# Interface substitutions in a minibinder against an Oscillatoriales epimerase/dehydratase

The target was an NAD-dependent epimerase/dehydratase family protein from Oscillatoriales, possibly a single domain of it. Its site comprised a C-terminal strand, two helical surfaces and the adjoining loops.

Target sequence: MKAFVTGANGFTGSNLVKAIQQQGYLVKGLVRKSSNLSRLANCDLELVYADLTNRQVLQEGMADVDTVDLLQK

Starting 74-residue minibinder: PIKKLLEKKIKVLKKYKEDDDDGVPPFSDETKKAILDYAKKHGISHVIIREYVDNGINVILYHNGKEVFRRLVQ

Predicted structure:
Amino acid sequence: MKAFVTGANGFTGSNLVKAIQQQGYLVKGLVRKSSNLSRLANCDLELVYADLTNRQVLQEGMADVDTVDLLQK
Amino acid sequence: PIKKLLEKKIKVLKKYKEDDDDGVPPFSDETKKAILDYAKKHGISHVIIREYVDNGINVILYHNGKEVFRRLVQ
Repeated sequence: MKAFVTGANGFTGSNLVKAIQQQGYLVKGLVRKSSNLSRLANCDLELVYADLTNRQVLQEGMADVDTVDLLQK
Repeated sequence: PIKKLLEKKIKVLKKYKEDDDDGVPPFSDETKKAILDYAKKHGISHVIIREYVDNGINVILYHNGKEVFRRLVQ
């Protein structure tokens, strides 16, 4: 099982990544190129870098996963 | 497995409500509709959206493009 998570570098997002990994999922996380990744330092996840959260970026991130978790502010 | 994952996510959101530093730009409702349609067409059966609102966070689960669960976490 693999999950695509946006907002993965944030305070809540990084803790969601950890919780998802504890359920046995592989995680692909969407972060900005300038993101501070310190909260993900002990997380073994695939990172996708994008500065825009548009249709193309989201669809490309979703291409190889079983579940998706999107942050909408 | 999705039910357990959803319960874990809700527990995390109750504990970590403040999330001001993720830096992720918002996406439009039009983009949301497009990605839900994409997920349905490409066999991604479950999409969860964490929607920030004035009084909390809506956790919304879509199954095959249809909303099947919603919980406001405050």

The binder paired its first strand with the target strand and laid a helix against each helical surface. All structures were generated by modelling, and effects on binding were predicted by scoring those interfaces, not measured. Each variant introduced one or two swaps into the best binder so far, termed the reference, and was compared with it.

## The paired strand and the interhelical loop

T31->I/R50->N left predicted affinity about the same and was not retained. Binder position 31, in the second helix, lay against target R55 with either side chain. In the binder strand, R50 had reached target T6 and L16 and formed a salt bridge with D69. The shorter asparagine hydrogen-bonded to target D69 and preserved the backbone pairing with L70 and Q72, suggesting that the long, charged side chain was dispensable.

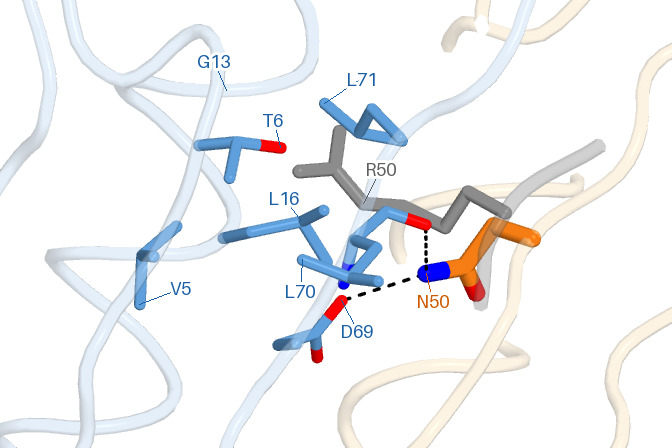
Binder R50->N near target T6, L16 and D69, with the old side chain gray, the new one orange and target residues blue. Dashes in these pictures mark polar contacts in a single prediction; the description keeps to bonds found in a majority of the models.

P25->M/R50->N was predicted to strengthen binding and became the reference. In the loop between the binder helices, methionine kept proline's contact with target R32 but exchanged a backbone hydrogen bond to T53 for one to K73. Unlike proline, methionine has a backbone NH and allows more backbone conformations, which may have helped the loop settle. Binder N50 behaved as in the preceding variant, although neither swap was tested alone.

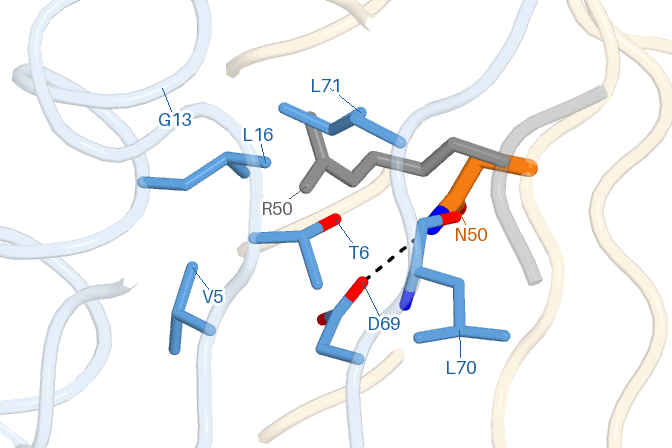
Binder R50->N beside target D69, L70 and L71.

## The helical faces and adjoining loops

L13->G was disfavored by the calculation. Leucine in the binder's first helix had rested on target L16, whereas glycine only grazed target T12, and binder V12 also lost contact with target L16. Reduced hydrophobic packing was a likely cause, perhaps compounded by glycine's low helix propensity.

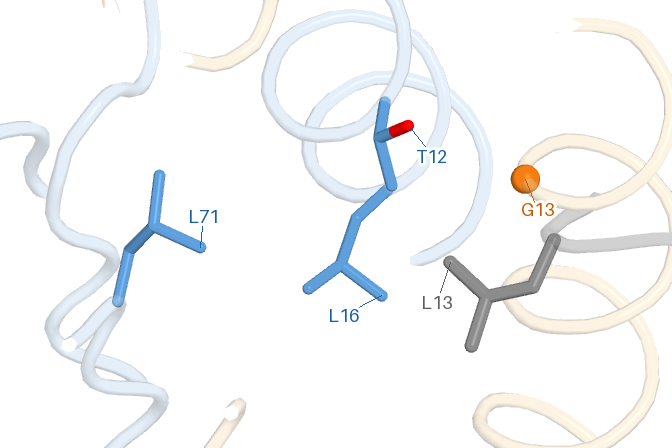
Binder L13->G with target T12, L16 and L71.

Y38->R made little difference to predicted binding, and the reference stood. Arginine in the binder's second helix lay against target Q59 and M62, as tyrosine had. Its long aliphatic segment apparently substituted for the ring.

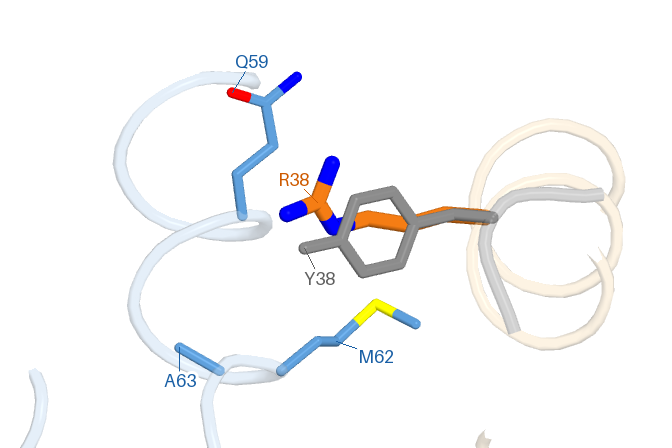
Binder Y38->R with target Q59, M62 and A63.

The calculation was similarly indifferent to V24->A/I35->A, which was set aside. In the binder loop, A24 lost target Q72, still touched L71 and K73, and gained a backbone hydrogen bond to R32. In the second helix, binder A35 retained only M62 from the target patch of L58, M62 and L70 that isoleucine had covered. New loop bonds, including one from binder D21 to target K73, may have offset the lost packing.

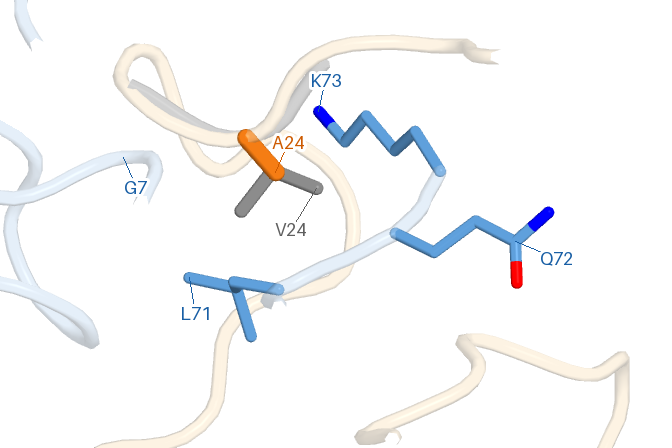
Binder V24->A near target L71, Q72 and K73.

With L5->V/M25->A, predicted affinity was essentially unchanged, so the reference was kept. Valine in the binder's first helix maintained leucine's contacts with target I20 and Y25. Binder A25 had only marginal contact with target R32 and T53 and lacked the backbone bond to K73, while binder D29 gained a hydrogen bond to target Q72. Methionine's contacts therefore seemed nonessential in this combination.

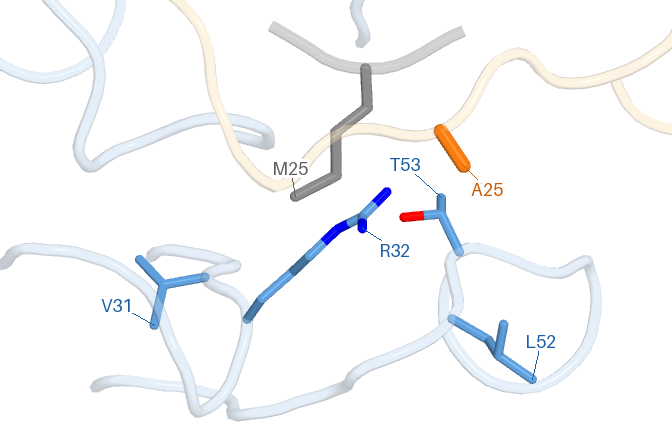
Binder M25->A near target R32 and T53.

V12->L/Y38->N was predicted to weaken binding severely. Binder L12, in the first helix, added target A19 to valine's contacts with N15 and L16, and binder N38 still met target Q59 and M62. Elsewhere, binder L5 parted from target I20, and binder I44 and S45 lost interactions with target D66. The binder may have shifted on the site, but the responsible swap could not be identified.

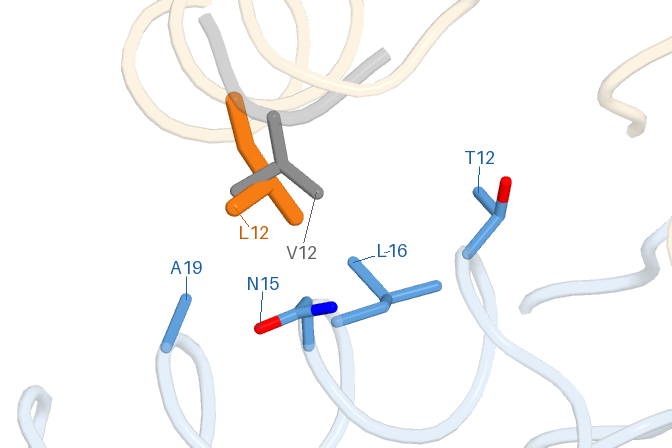
Binder V12->L facing target N15, L16 and A19.

## The strand and its flanking helices

Predicted affinity was lower for I44->F/E51->V. In the loop preceding the binder strand, isoleucine had touched target M62, V65 and D66; phenylalanine touched M62 and V68 instead. Binder strand position 51 remained at the fringe of target Q72. The altered packing suggested a poorer fit for the ring, although removal of the glutamate could also have mattered.

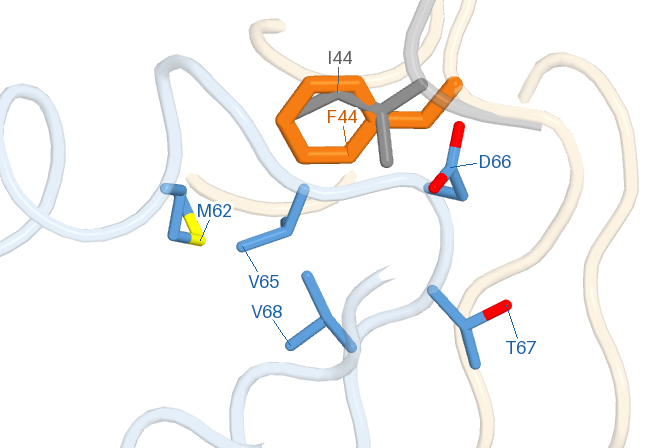
Binder I44->F among target M62, V65, D66 and V68.

N50->S/E51->I was neither favored nor disfavored by the calculation and was not carried forward. Serine gave up asparagine's hydrogen bond to target D69 and its packing with L71, while isoleucine made closer contact with target Q72. Backbone pairing with target L70 and Q72 persisted and probably mattered more than these side chains.

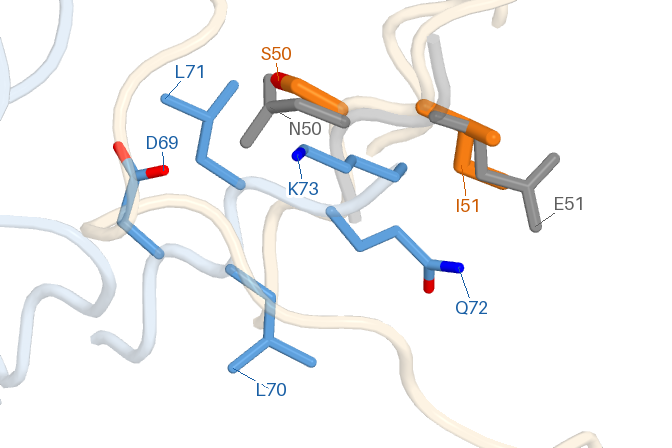
Binder N50->S/E51->I along target residues D69 to K73.

L13->I was predicted to impair binding. Although equally hydrophobic, isoleucine lost the contact with target L16 and found no stable replacement. Together with the glycine result, this implied that leucine's shape mattered: it branches farther from the backbone and also suits a helix better.

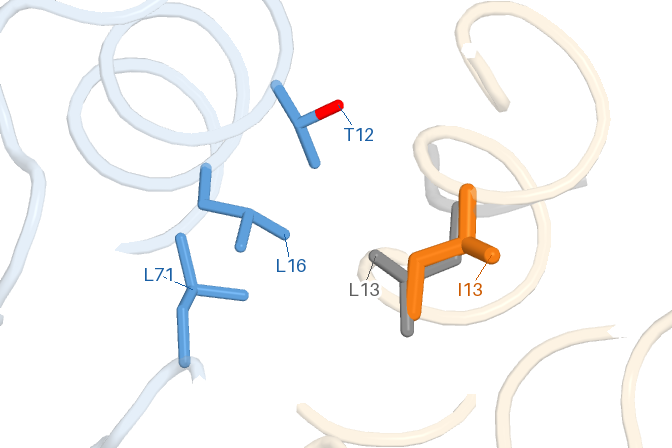
Binder L13->I with target T12, L16 and L71.

A34->M/I48->P was strongly disfavored by the calculation. The complex could not be modelled reliably, leaving the new contacts unknown. Binder A34, in the second helix, had been peripheral, whereas binder I48 had formed backbone hydrogen bonds with target V68 and L70. Proline lacks the NH needed for such pairing, so strand disruption was plausible, though an effect of methionine was not excluded.

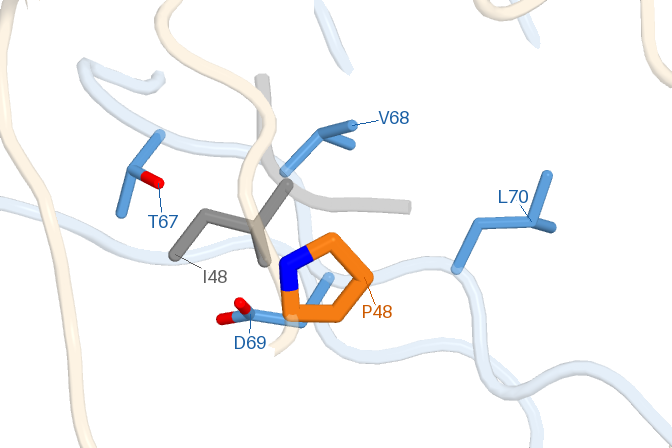
Binder I48->P beside target V68, D69 and L70.

Y38->E lowered predicted affinity. Glutamate kept the contacts with target Q59 and M62, reached L58 and formed a salt bridge with R55, yet binder S45 and H46 lost their backbone bonds to target D66. Since arginine had been tolerated, charge as such seemed an unlikely cause. The lost pairing, or a carboxylate held near hydrophobic residues, may have outweighed the salt bridge.

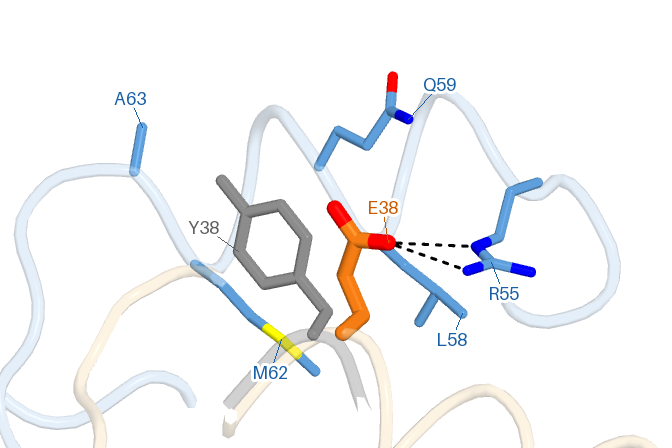
Binder Y38->E with target R55, L58, Q59 and M62.

For L13->Y/A39->L, predicted affinity was much lower. Tyrosine retained target L16 and added T12, while leucine in the binder's second helix engaged target M62 and V68, where alanine had scarcely reached M62. However, binder Y38 lost target M62, binder V24 lost target L71, and binder I44 lost target D66. Either larger side chain may have displaced existing packing.

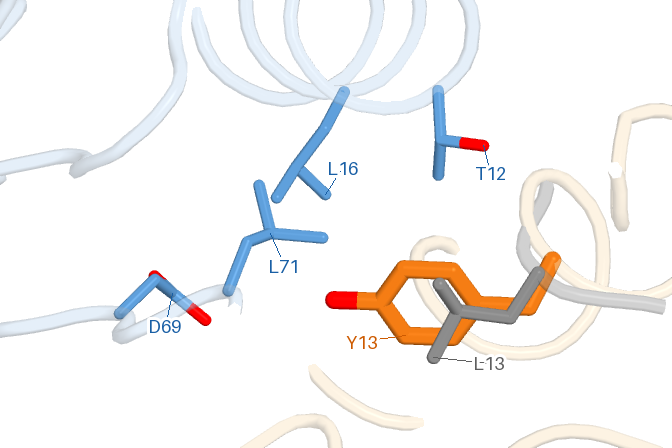
Binder L13->Y near target T12, L16, D69 and L71.

## The loop contacts and the region around target D69

G23->D was predicted to improve binding and was adopted into the reference. Glycine in the binder loop had only skimmed target G7, N9 and G10. Aspartate rested against target N9 and hydrogen-bonded to it. Because the swap was made alone, the gain belonged to this position, probably reflecting a short hydrogen-bond acceptor meeting a polar target loop.

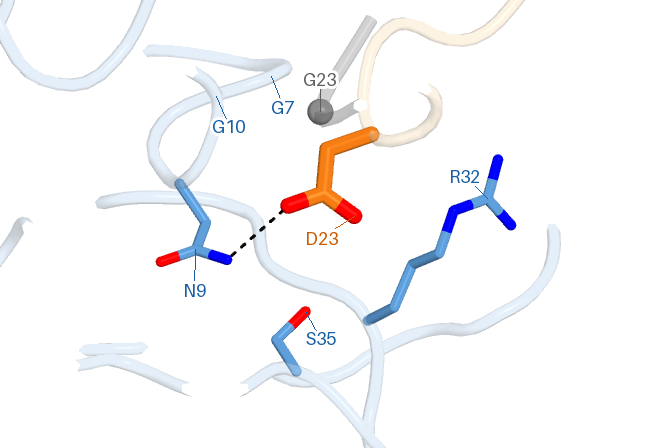
Binder G23->D near target G7, N9, G10 and S35.

K9->R/I44->Y sharply reduced predicted affinity. Arginine in the binder's first helix preserved the salt bridge with target D69 and added contact with I20 and a hydrogen bond to Q23, but binder L5 lost its packing on target I20 and Q23. Binder Y44 hydrogen-bonded to the backbone of target M62 while relinquishing D66, T67 and V68. An aromatic residue at binder position 44 had again accompanied a loss, though never in isolation.

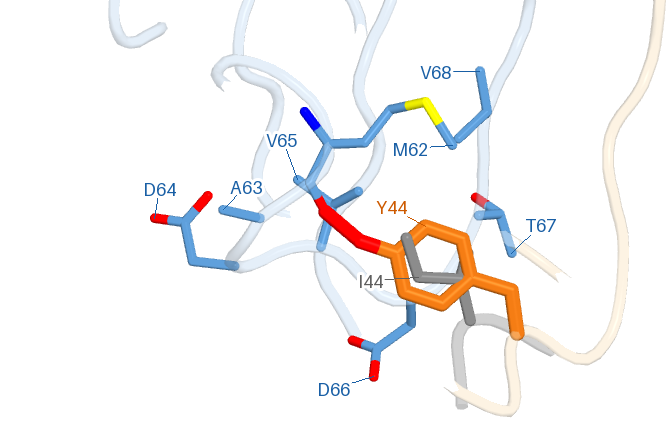
Binder I44->Y beside target residues M62 to V68.

The calculation favored P1->S/I48->L, which became the reference. Serine at the binder's N-terminus lost proline's contact with target M1. Binder L48, like isoleucine, paired with target V68 and L70 and lay against D69. Elsewhere, binder K9 regained target I20, and binder F27 and S45 added hydrogen bonds to target Q72 and D66, respectively, while other contacts with D66 disappeared. These mixed changes did not clearly explain the gain or assign it to either swap.

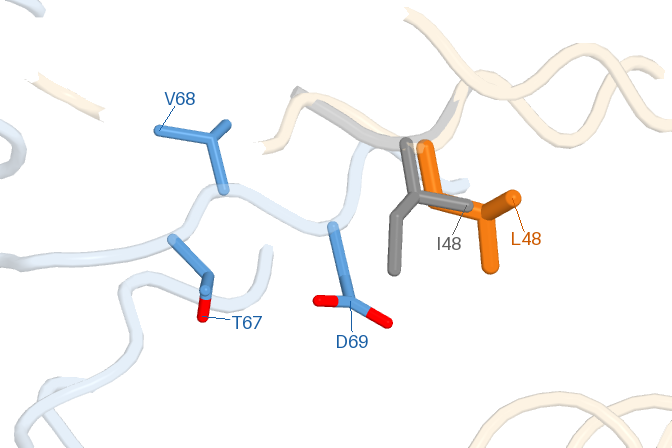
Binder I48->L beside target T67, V68 and D69.

## The whole interface

The best design carried P1->S/G23->D/P25->M/I48->L/R50->N. Its interface was modelled with confidence, and its predicted affinity was far higher than that of the starting binder.

Final sequence: SIKKLLEKKIKVLKKYKEDDDDDVMPFSDETKKAILDYAKKHGISHVLINEYVDNGINVILYHNGKEVFRRLVQ

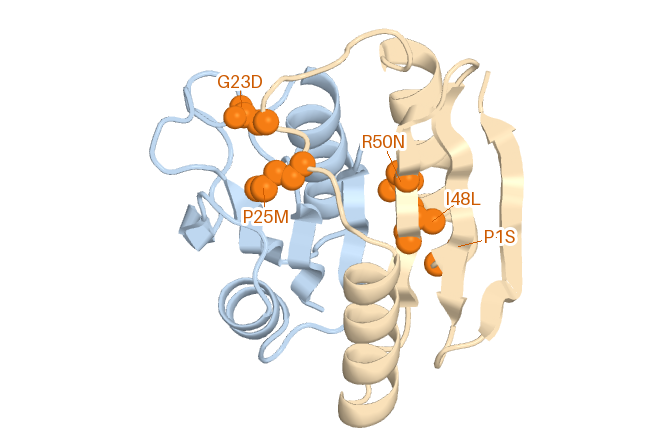
The final complex, with the target pale blue, the binder pale orange and side chains differing from the start as orange spheres.

The predictions favored a binder strand whose positions 46, 48, 50 and 52 paired with the backbone of target V68, L70 and Q72. Leucine or isoleucine suited binder position 48, and position 50 tolerated several polar side chains. In the binder's first helix, they favored leucine at 13 against target L16, with an aliphatic residue at 5 and with K9 and V12 retained. Around target M62, the preferred binder residues were tyrosine or arginine at 38 and isoleucine at 44. In the binder loop, aspartate at 23 was favored, hydrogen-bonding to target N9 and, in the final model, S35.

The predictions argued against glycine or isoleucine at binder position 13 and glutamate at 38. On the weaker evidence of paired swaps, they also discouraged proline in the strand, aromatic residues at 44, asparagine at 38 and added bulk at 9, 12, 13 or 39.